Biochemist: The target is a CIA30 family protein from Holophaga, possibly a single domain of it. The site spans several strands and neighbouring loops.

Target sequence: MIRSLLFSALALSLSATGPAPAAHWDFEQETPTLEQGWASCSDQIAAGTSFIRVSARKDGPNQALQLSGRAIGIEAGPAAGIVDPFVCAIRYLGATPSRPADFSGATTLSFRIKGRSQVVEVALFQDGQGARPSIRPVKVTPEWTEYRIPMASFGLDTSRLTAVAIGRSTAGSIDVLVDDIRMQ

Starting minibinder: MTVAERLKALPEEQRKKIKKNGEEVLKEFDELIAAVIKSGDSDNVRIKAFSFEDKEGNINVFFSVRKK

Co-folded model of the target and the binder:
Amino acid sequence: MIRSLLFSALALSLSATGPAPAAHWDFEQETPTLEQGWASCSDQIAAGTSFIRVSARKDGPNQALQLSGRAIGIEAGPAAGIVDPFVCAIRYLGATPSRPADFSGATTLSFRIKGRSQVVEVALFQDGQGARPSIRPVKVTPEWTEYRIPMASFGLDTSRLTAVAIGRSTAGSIDVLVDDIRMQ
Amino acid sequence: MTVAERLKALPEEQRKKIKKNGEEVLKEFDELIAAVIKSGDSDNVRIKAFSFEDKEGNINVFFSVRKK
Repeated sequence: MIRSLLFSALALSLSATGPAPAAHWDFEQETPTLEQGWASCSDQIAAGTSFIRVSARKDGPNQALQLSGRAIGIEAGPAAGIVDPFVCAIRYLGATPSRPADFSGATTLSFRIKGRSQVVEVALFQDGQGARPSIRPVKVTPEWTEYRIPMASFGLDTSRLTAVAIGRSTAGSIDVLVDDIRMQ
Repeated sequence: MTVAERLKALPEEQRKKIKKNGEEVLKEFDELIAAVIKSGDSDNVRIKAFSFEDKEGNINVFFSVRKK
């Protein structure tokens, strides 16, 4: 009996058509976005005063990830003039934030984004010396726009990714909806 | 509440976990800032430093350096 169930499970795996996404977040679940692993981040560790809220928001028939906040220049303390302001929504990719995950089977990072005209930053992180992101700017428009970014363009070892983030590192407001984040 | 205040308020089990990882990262960050100041490079480089609290309540710290 037990061996027959294992054989049937293996047979089902053979019926798959085409590659599945290595990761996909559509934000349609009722659970809070933090429970889906999407956290807010800020520069408060460096005595910054930037703030951001990361939550789910309905937009017509869709539910999306909302980023709403402000990056504020760091003007006091030892970090002033050295550390950029920063806010983000971040999702770690491994079992823990310090553990890498293997995304070498994915070729594209894609997502849909909308908001007032602004530039946001999309970042990947890898295991290695410090937390070194590779960052790509993305222009946001008031219309839902899909972006497809080749994973190779990040110049990282995609077998050792630790996190993905969306945010900004220049002073100013961030106010966007993001949906259908995929690595495939 | 500040990250330092939050770290101090955590239950002992969680504090021990954060102390092991978070203190190492904070030390590396402090050393990086001090090195930039000492070398006179503060006009030539920028640092990103940020933290987030994950769904398990752990504080995670990231930092990186870029040229202006």

Structural biologist: The binder's first strand makes backbone hydrogen bonds with target S42, I82 and D84. Structures and effects alike are computed rather than measured, each effect coming from a comparison of predicted interfaces.

Biochemist: Binder I33, in the third helix, packs against target P78 and I82, and the binder's loop residue S42 also meets I82. Does I33→V/S42→R reduce affinity?

Structural biologist: No, predicted affinity seems steady. Valine loses target I82, while arginine keeps it and hydrogen-bonds to the target's A80 backbone, perhaps compensating. The parent, our best design so far, stays unchanged.

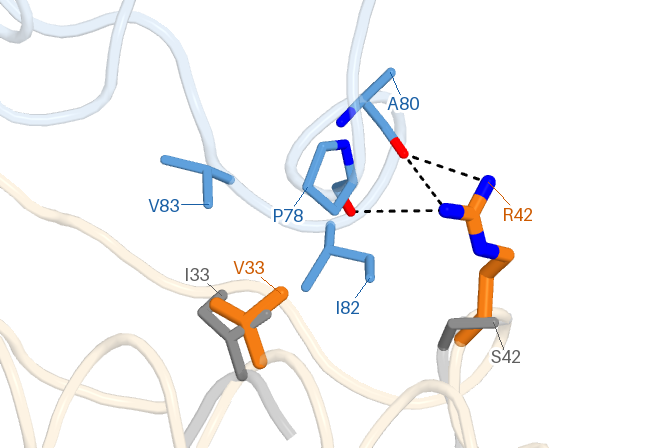
I33→V/S42→R near target P78, A80 and I82, with old side chains gray, new ones orange and target residues blue. These views use one predicted model apiece and draw its polar contacts as dashes; the text follows the consensus of the predictions, so the two can differ.

Biochemist: Binder A49, on the first strand, grazes target D43, I45 and V83. Would S42→N/A49→K strengthen the grip?

Structural biologist: No, the predicted grip weakens, and no reliable pose emerges. Lysine may fit poorly among the nonpolar residues there, though neither mutation is tested alone.

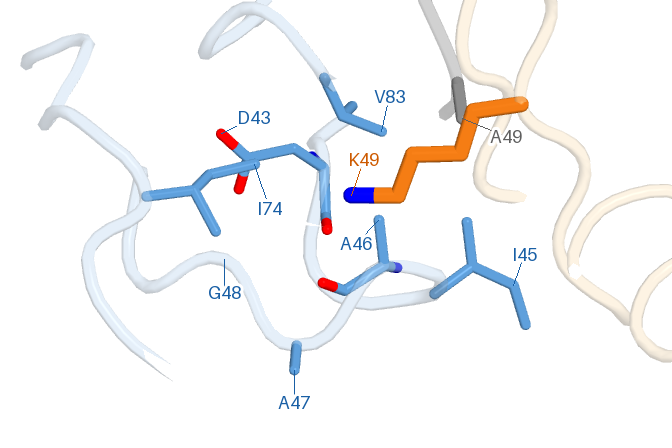
A49→K laid onto the parent's pose, near target D43, I45 and V83.

Biochemist: Binder F52 lies against target A39, C41, I90 and P97, and binder K55 against target L34. Does F52→V/K55→V lose or gain affinity?

Structural biologist: It loses predicted affinity and cannot be placed with confidence. Valine may be too small for the ring's patch, but replacing lysine could also matter.

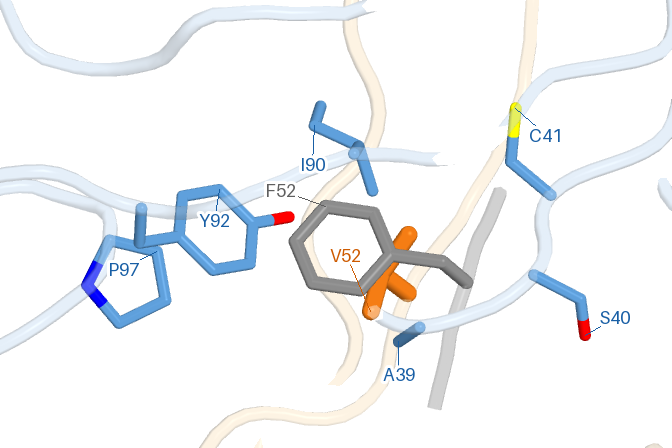
F52→V beside target A39, C41, I90 and P97.

Biochemist: Binder V3, in the first helix, touches target I45, and S64, on the binder's second strand, touches target P133. Does V3→M/S64→W reduce affinity?

Structural biologist: No, predicted affinity increases, and this mutant becomes the parent. Methionine keeps target I45, while tryptophan spreads across target F86, F125, R132 and P133. Covering that largely nonpolar surface plausibly helps, although the two contributions aren't separated.

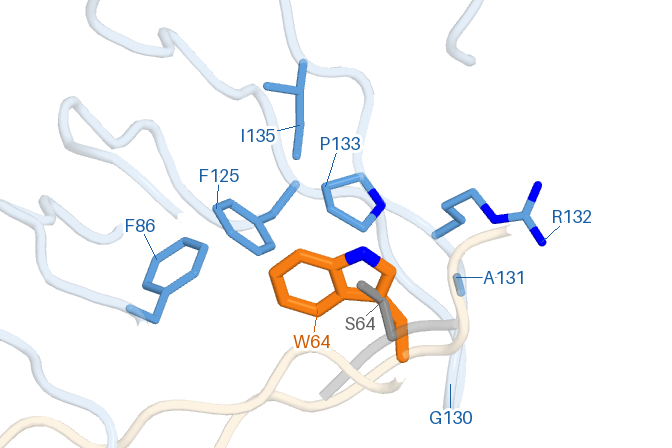
S64→W among target F86, F125, R132 and P133.

Biochemist: Binder R6 has no consistent contact, and binder N60 rests on target P97. Would R6→K/N60→H tighten binding?

Structural biologist: No, modelled binding stays roughly where it was, so the parent stands. Lysine only brushes target A47 and histidine keeps P97, leaving the interface much the same.

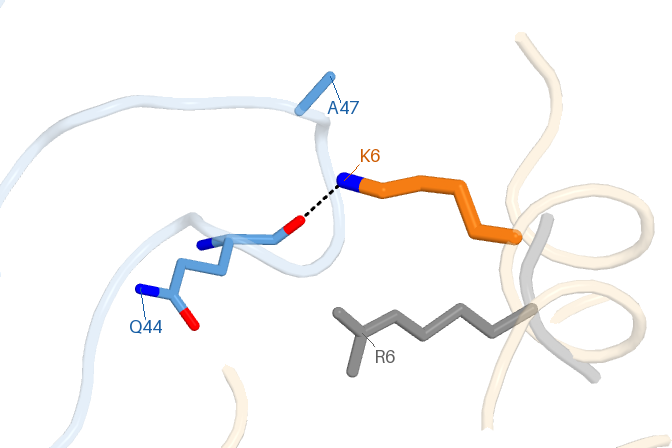
R6→K near target Q44 and A47.

Biochemist: Binder K48 forms a salt bridge with target D84, hydrogen-bonds to S169 and touches F86. Its neighbour A49 makes only glancing contacts. Does K48→H/A49→L lose or gain affinity?

Structural biologist: It gains greatly in the prediction and becomes the parent. Histidine gives up the salt bridge but stays against target D84 and S169, and hydrogen-bonds to the P85 backbone. Leucine settles onto target I45 and A46. Fuller nonpolar packing and the new hydrogen bond may both contribute.

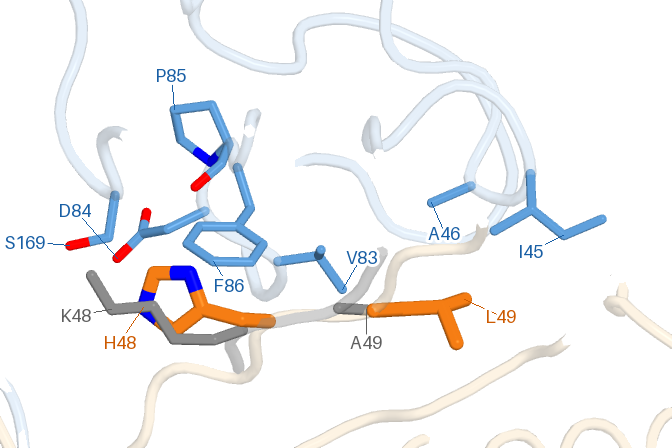
K48→H/A49→L with target I45, A46, D84, P85 and S169.

Biochemist: Binder M3 now contacts target I45 and A46, and binder F63 lies on the target's loop at Q129 and G130. Does M3→Q/F63→L reduce affinity?

Structural biologist: Yes, predicted affinity decreases. Glutamine keeps only target A46, and leucine hardly reaches the loop. Both mutations seem to sacrifice packing.

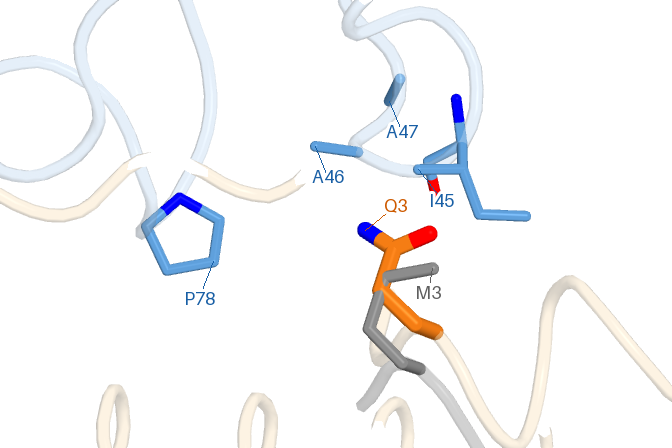
M3→Q near target I45 and A46.

Biochemist: In this parent, R6 hydrogen-bonds to the target backbone at Q44 and I45, and binder W64 covers target F86, F125, R132 and P133. Would R6→K/W64→I strengthen the grip?

Structural biologist: No, the computed grip is far weaker. Lysine loses those hydrogen bonds, and isoleucine loses target F125 and R132 while gaining I135. Binder R66 also loses its salt bridge to target D84. The missing ring is a likely cause, but R6→K was tolerated only where arginine had no steady bonds to lose.

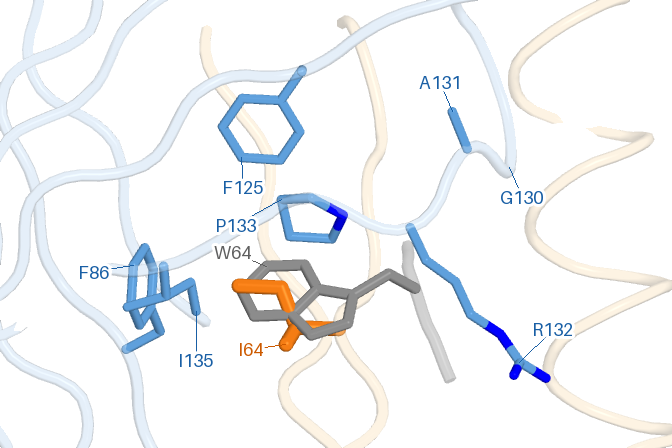
W64→I among target F86, F125, P133 and I135.

Biochemist: Binder R46, on the first strand, pairs with target D84 and hydrogen-bonds to the G81 backbone. Does R46→D/N60→H lose or gain affinity?

Structural biologist: It loses heavily in the prediction. Aspartate puts a negative charge beside target D84, and binder I47 loses its backbone bond to target I82. Histidine keeps target P97 and was tolerated earlier, so the charge reversal is the likelier cause.

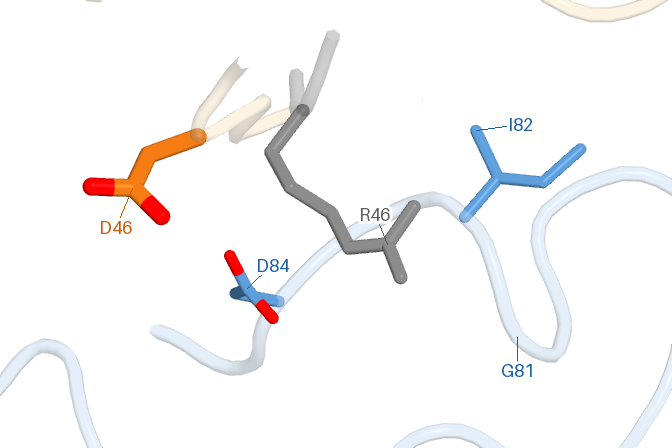
R46→D beside target G81, I82 and D84.

Biochemist: Binder S51 pairs backbones with target S42 and touches I45, while binder E53 skims target L34, A39 and S40. Does S51→N/E53→Q reduce affinity?

Structural biologist: Yes, predicted affinity falls sharply. Yet asparagine keeps the pairing and adds a hydrogen bond to the target's I45 backbone, and glutamine's contacts are unchanged. Binder M3, F52 and K55 lose some packing, but the contacts don't clearly explain so large a drop.

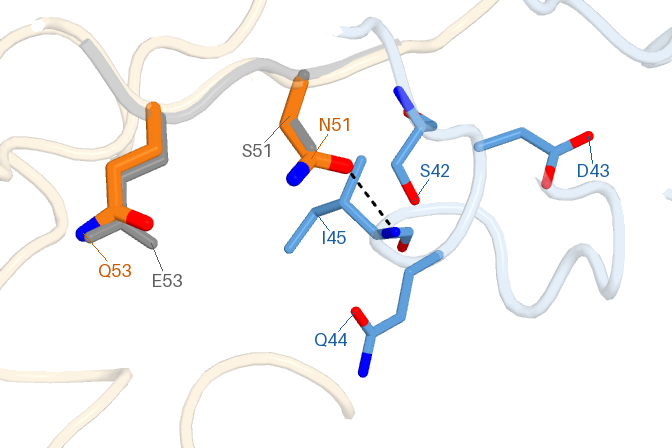
S51→N/E53→Q with target S42, D43, Q44 and I45.

Biochemist: Binder F52 covers the patch around target C41 and shares target P97 with binder N60. Would F52→I/N60→A tighten binding?

Structural biologist: No, modelled binding is much weaker. Isoleucine touches target I90 and Y92 but leaves A39 and C41, and neither new residue holds P97. The smaller side chains probably leave this surface poorly covered.

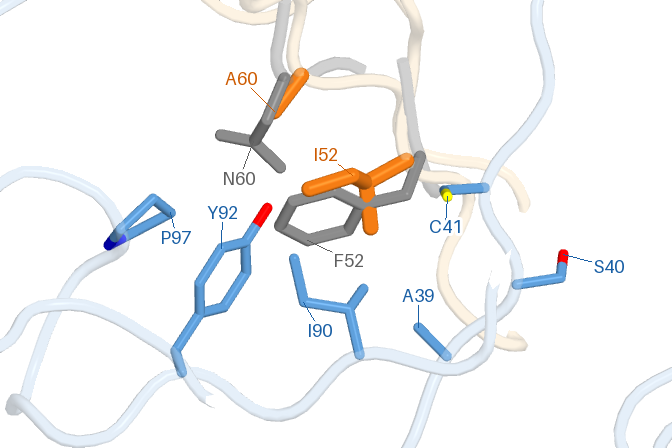
F52→I/N60→A near target A39, C41, I90, Y92 and P97.

Biochemist: Binder L49 sits against target I45 and A46, while binder D54 only grazes target L34, Y92 and P97. Does L49→D/D54→N lose or gain affinity?

Structural biologist: It loses a great deal of predicted affinity, with no dependable pose to inspect. Burying a charge at position 49 is probably costly, which would fit the lysine mutant too, though both carry a second mutation.

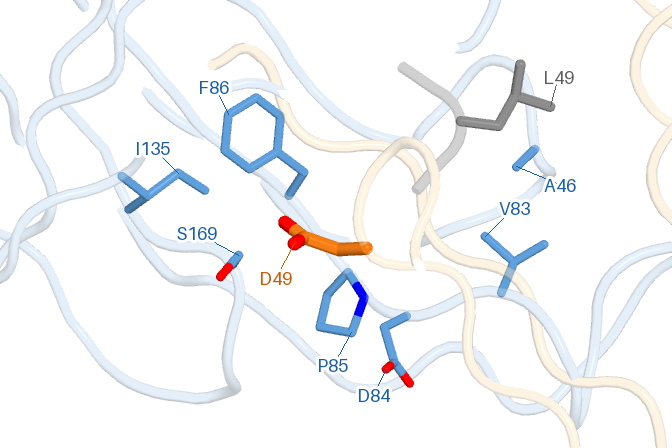
L49→D laid onto the parent's pose, near target A46, V83 and D84.

Biochemist: F29, in the binder's third helix, touches target V83, and binder F50 nestles against target C41, F86 and F125. Does F29→W/F50→R reduce affinity?

Structural biologist: Yes, computed affinity drops steeply, and the binder's placement is uncertain. Arginine probably suits that hydrophobic cluster badly, and the bulkier tryptophan may also interfere.

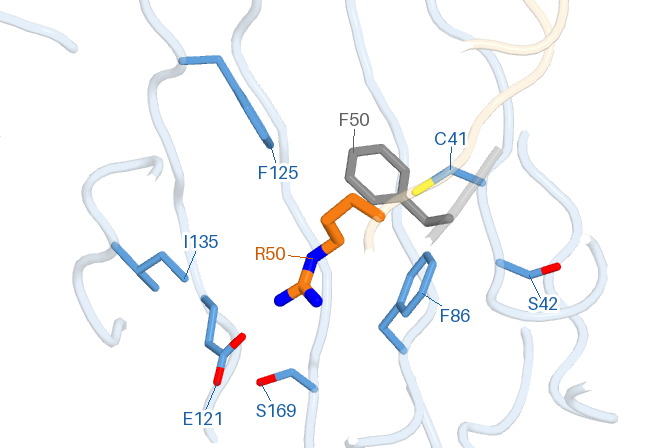
F50→R among target C41, F86 and F125.

Biochemist: The parent still has F52 on target A39, C41, I90 and P97, and F63 on target Q129 and G130. Would F52→M/F63→V strengthen the grip?

Structural biologist: No, the predicted grip weakens greatly. Methionine trades target P97 for Y92, valine scarcely reaches the loop, and binder W64 loses target F125 and R132. Flat rings may fit both positions better, though their shares are unresolved.

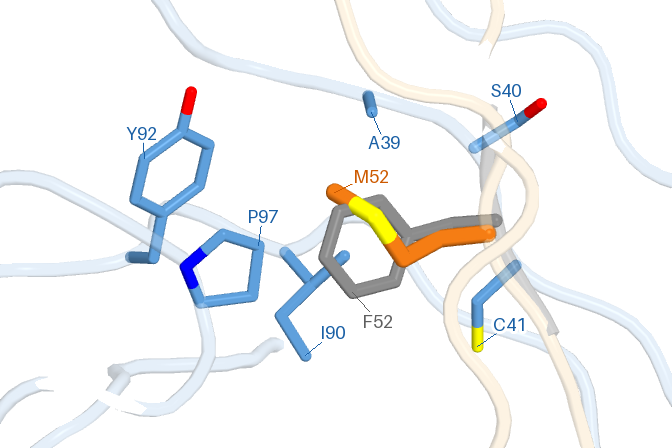
F52→M beside target A39, C41, I90, Y92 and P97.

Biochemist: Binder M1 brushes target P78, and binder M3 rests on target I45 and A46. Does M1→F/M3→E lose or gain affinity?

Structural biologist: It loses affinity in the prediction. Phenylalanine still only brushes target P78, glutamate has no stable contact, and binder R6 loses its bond to target Q44. As with glutamine, a polar residue at position 3 seems ill suited to that nonpolar patch.

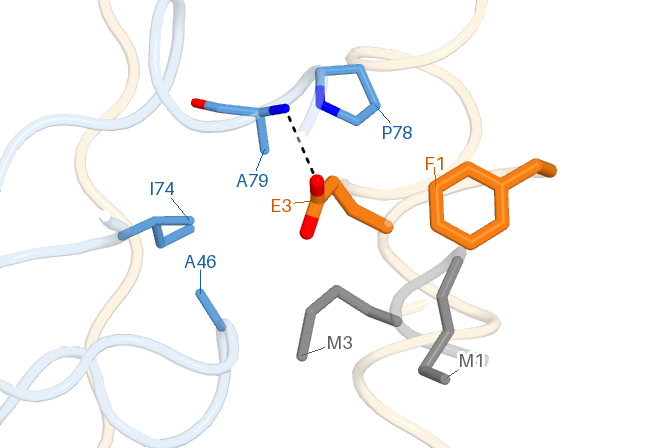
M1→F/M3→E with the parent laid onto the mutant's pose, near target A46, I74, P78 and A79.

Biochemist: Which design comes out best overall?

Structural biologist: The one carrying V3→M/K48→H/A49→L/S64→W. Its interface is confidently modelled, and it is predicted to bind far better than the start.

Final sequence: MTMAERLKALPEEQRKKIKKNGEEVLKEFDELIAAVIKSGDSDNVRIHLFSFEDKEGNINVFFWVRKK

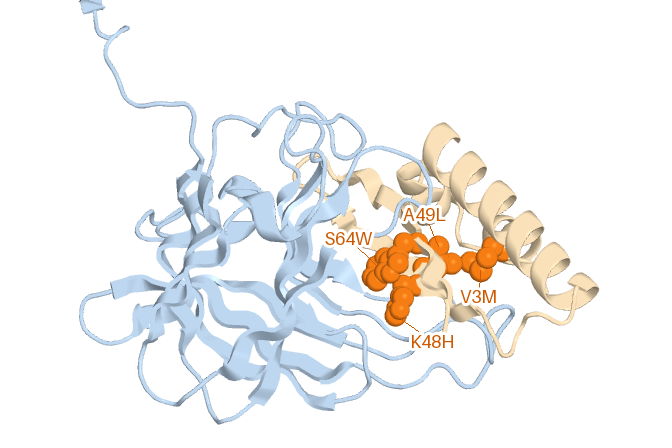
The final complex, with the target pale blue, the binder pale orange and side chains that differ from the start as orange spheres.

Biochemist: What does this target want from a binder?

Structural biologist: The predictions favor a strand that pairs with the target's backbone through binder positions 47 and 51 and presents large nonpolar side chains: leucine at 49 for target I45 and A46, and phenylalanines at 50 and 52 for the surface around target C41. Near target D84, they favor arginine at 46 and histidine at 48. Around that strand, they favor methionine at 3, phenylalanine at 63 and tryptophan at 64, the last reaching target F86 and F125.

They disfavor an acid at binder position 46, charges at 49 or 50, polar residues at 3, and smaller replacements for the rings at 52, 63 and 64. Serine looks safer than asparagine at 51. Because the mutations come in pairs, each single-position preference remains an inference.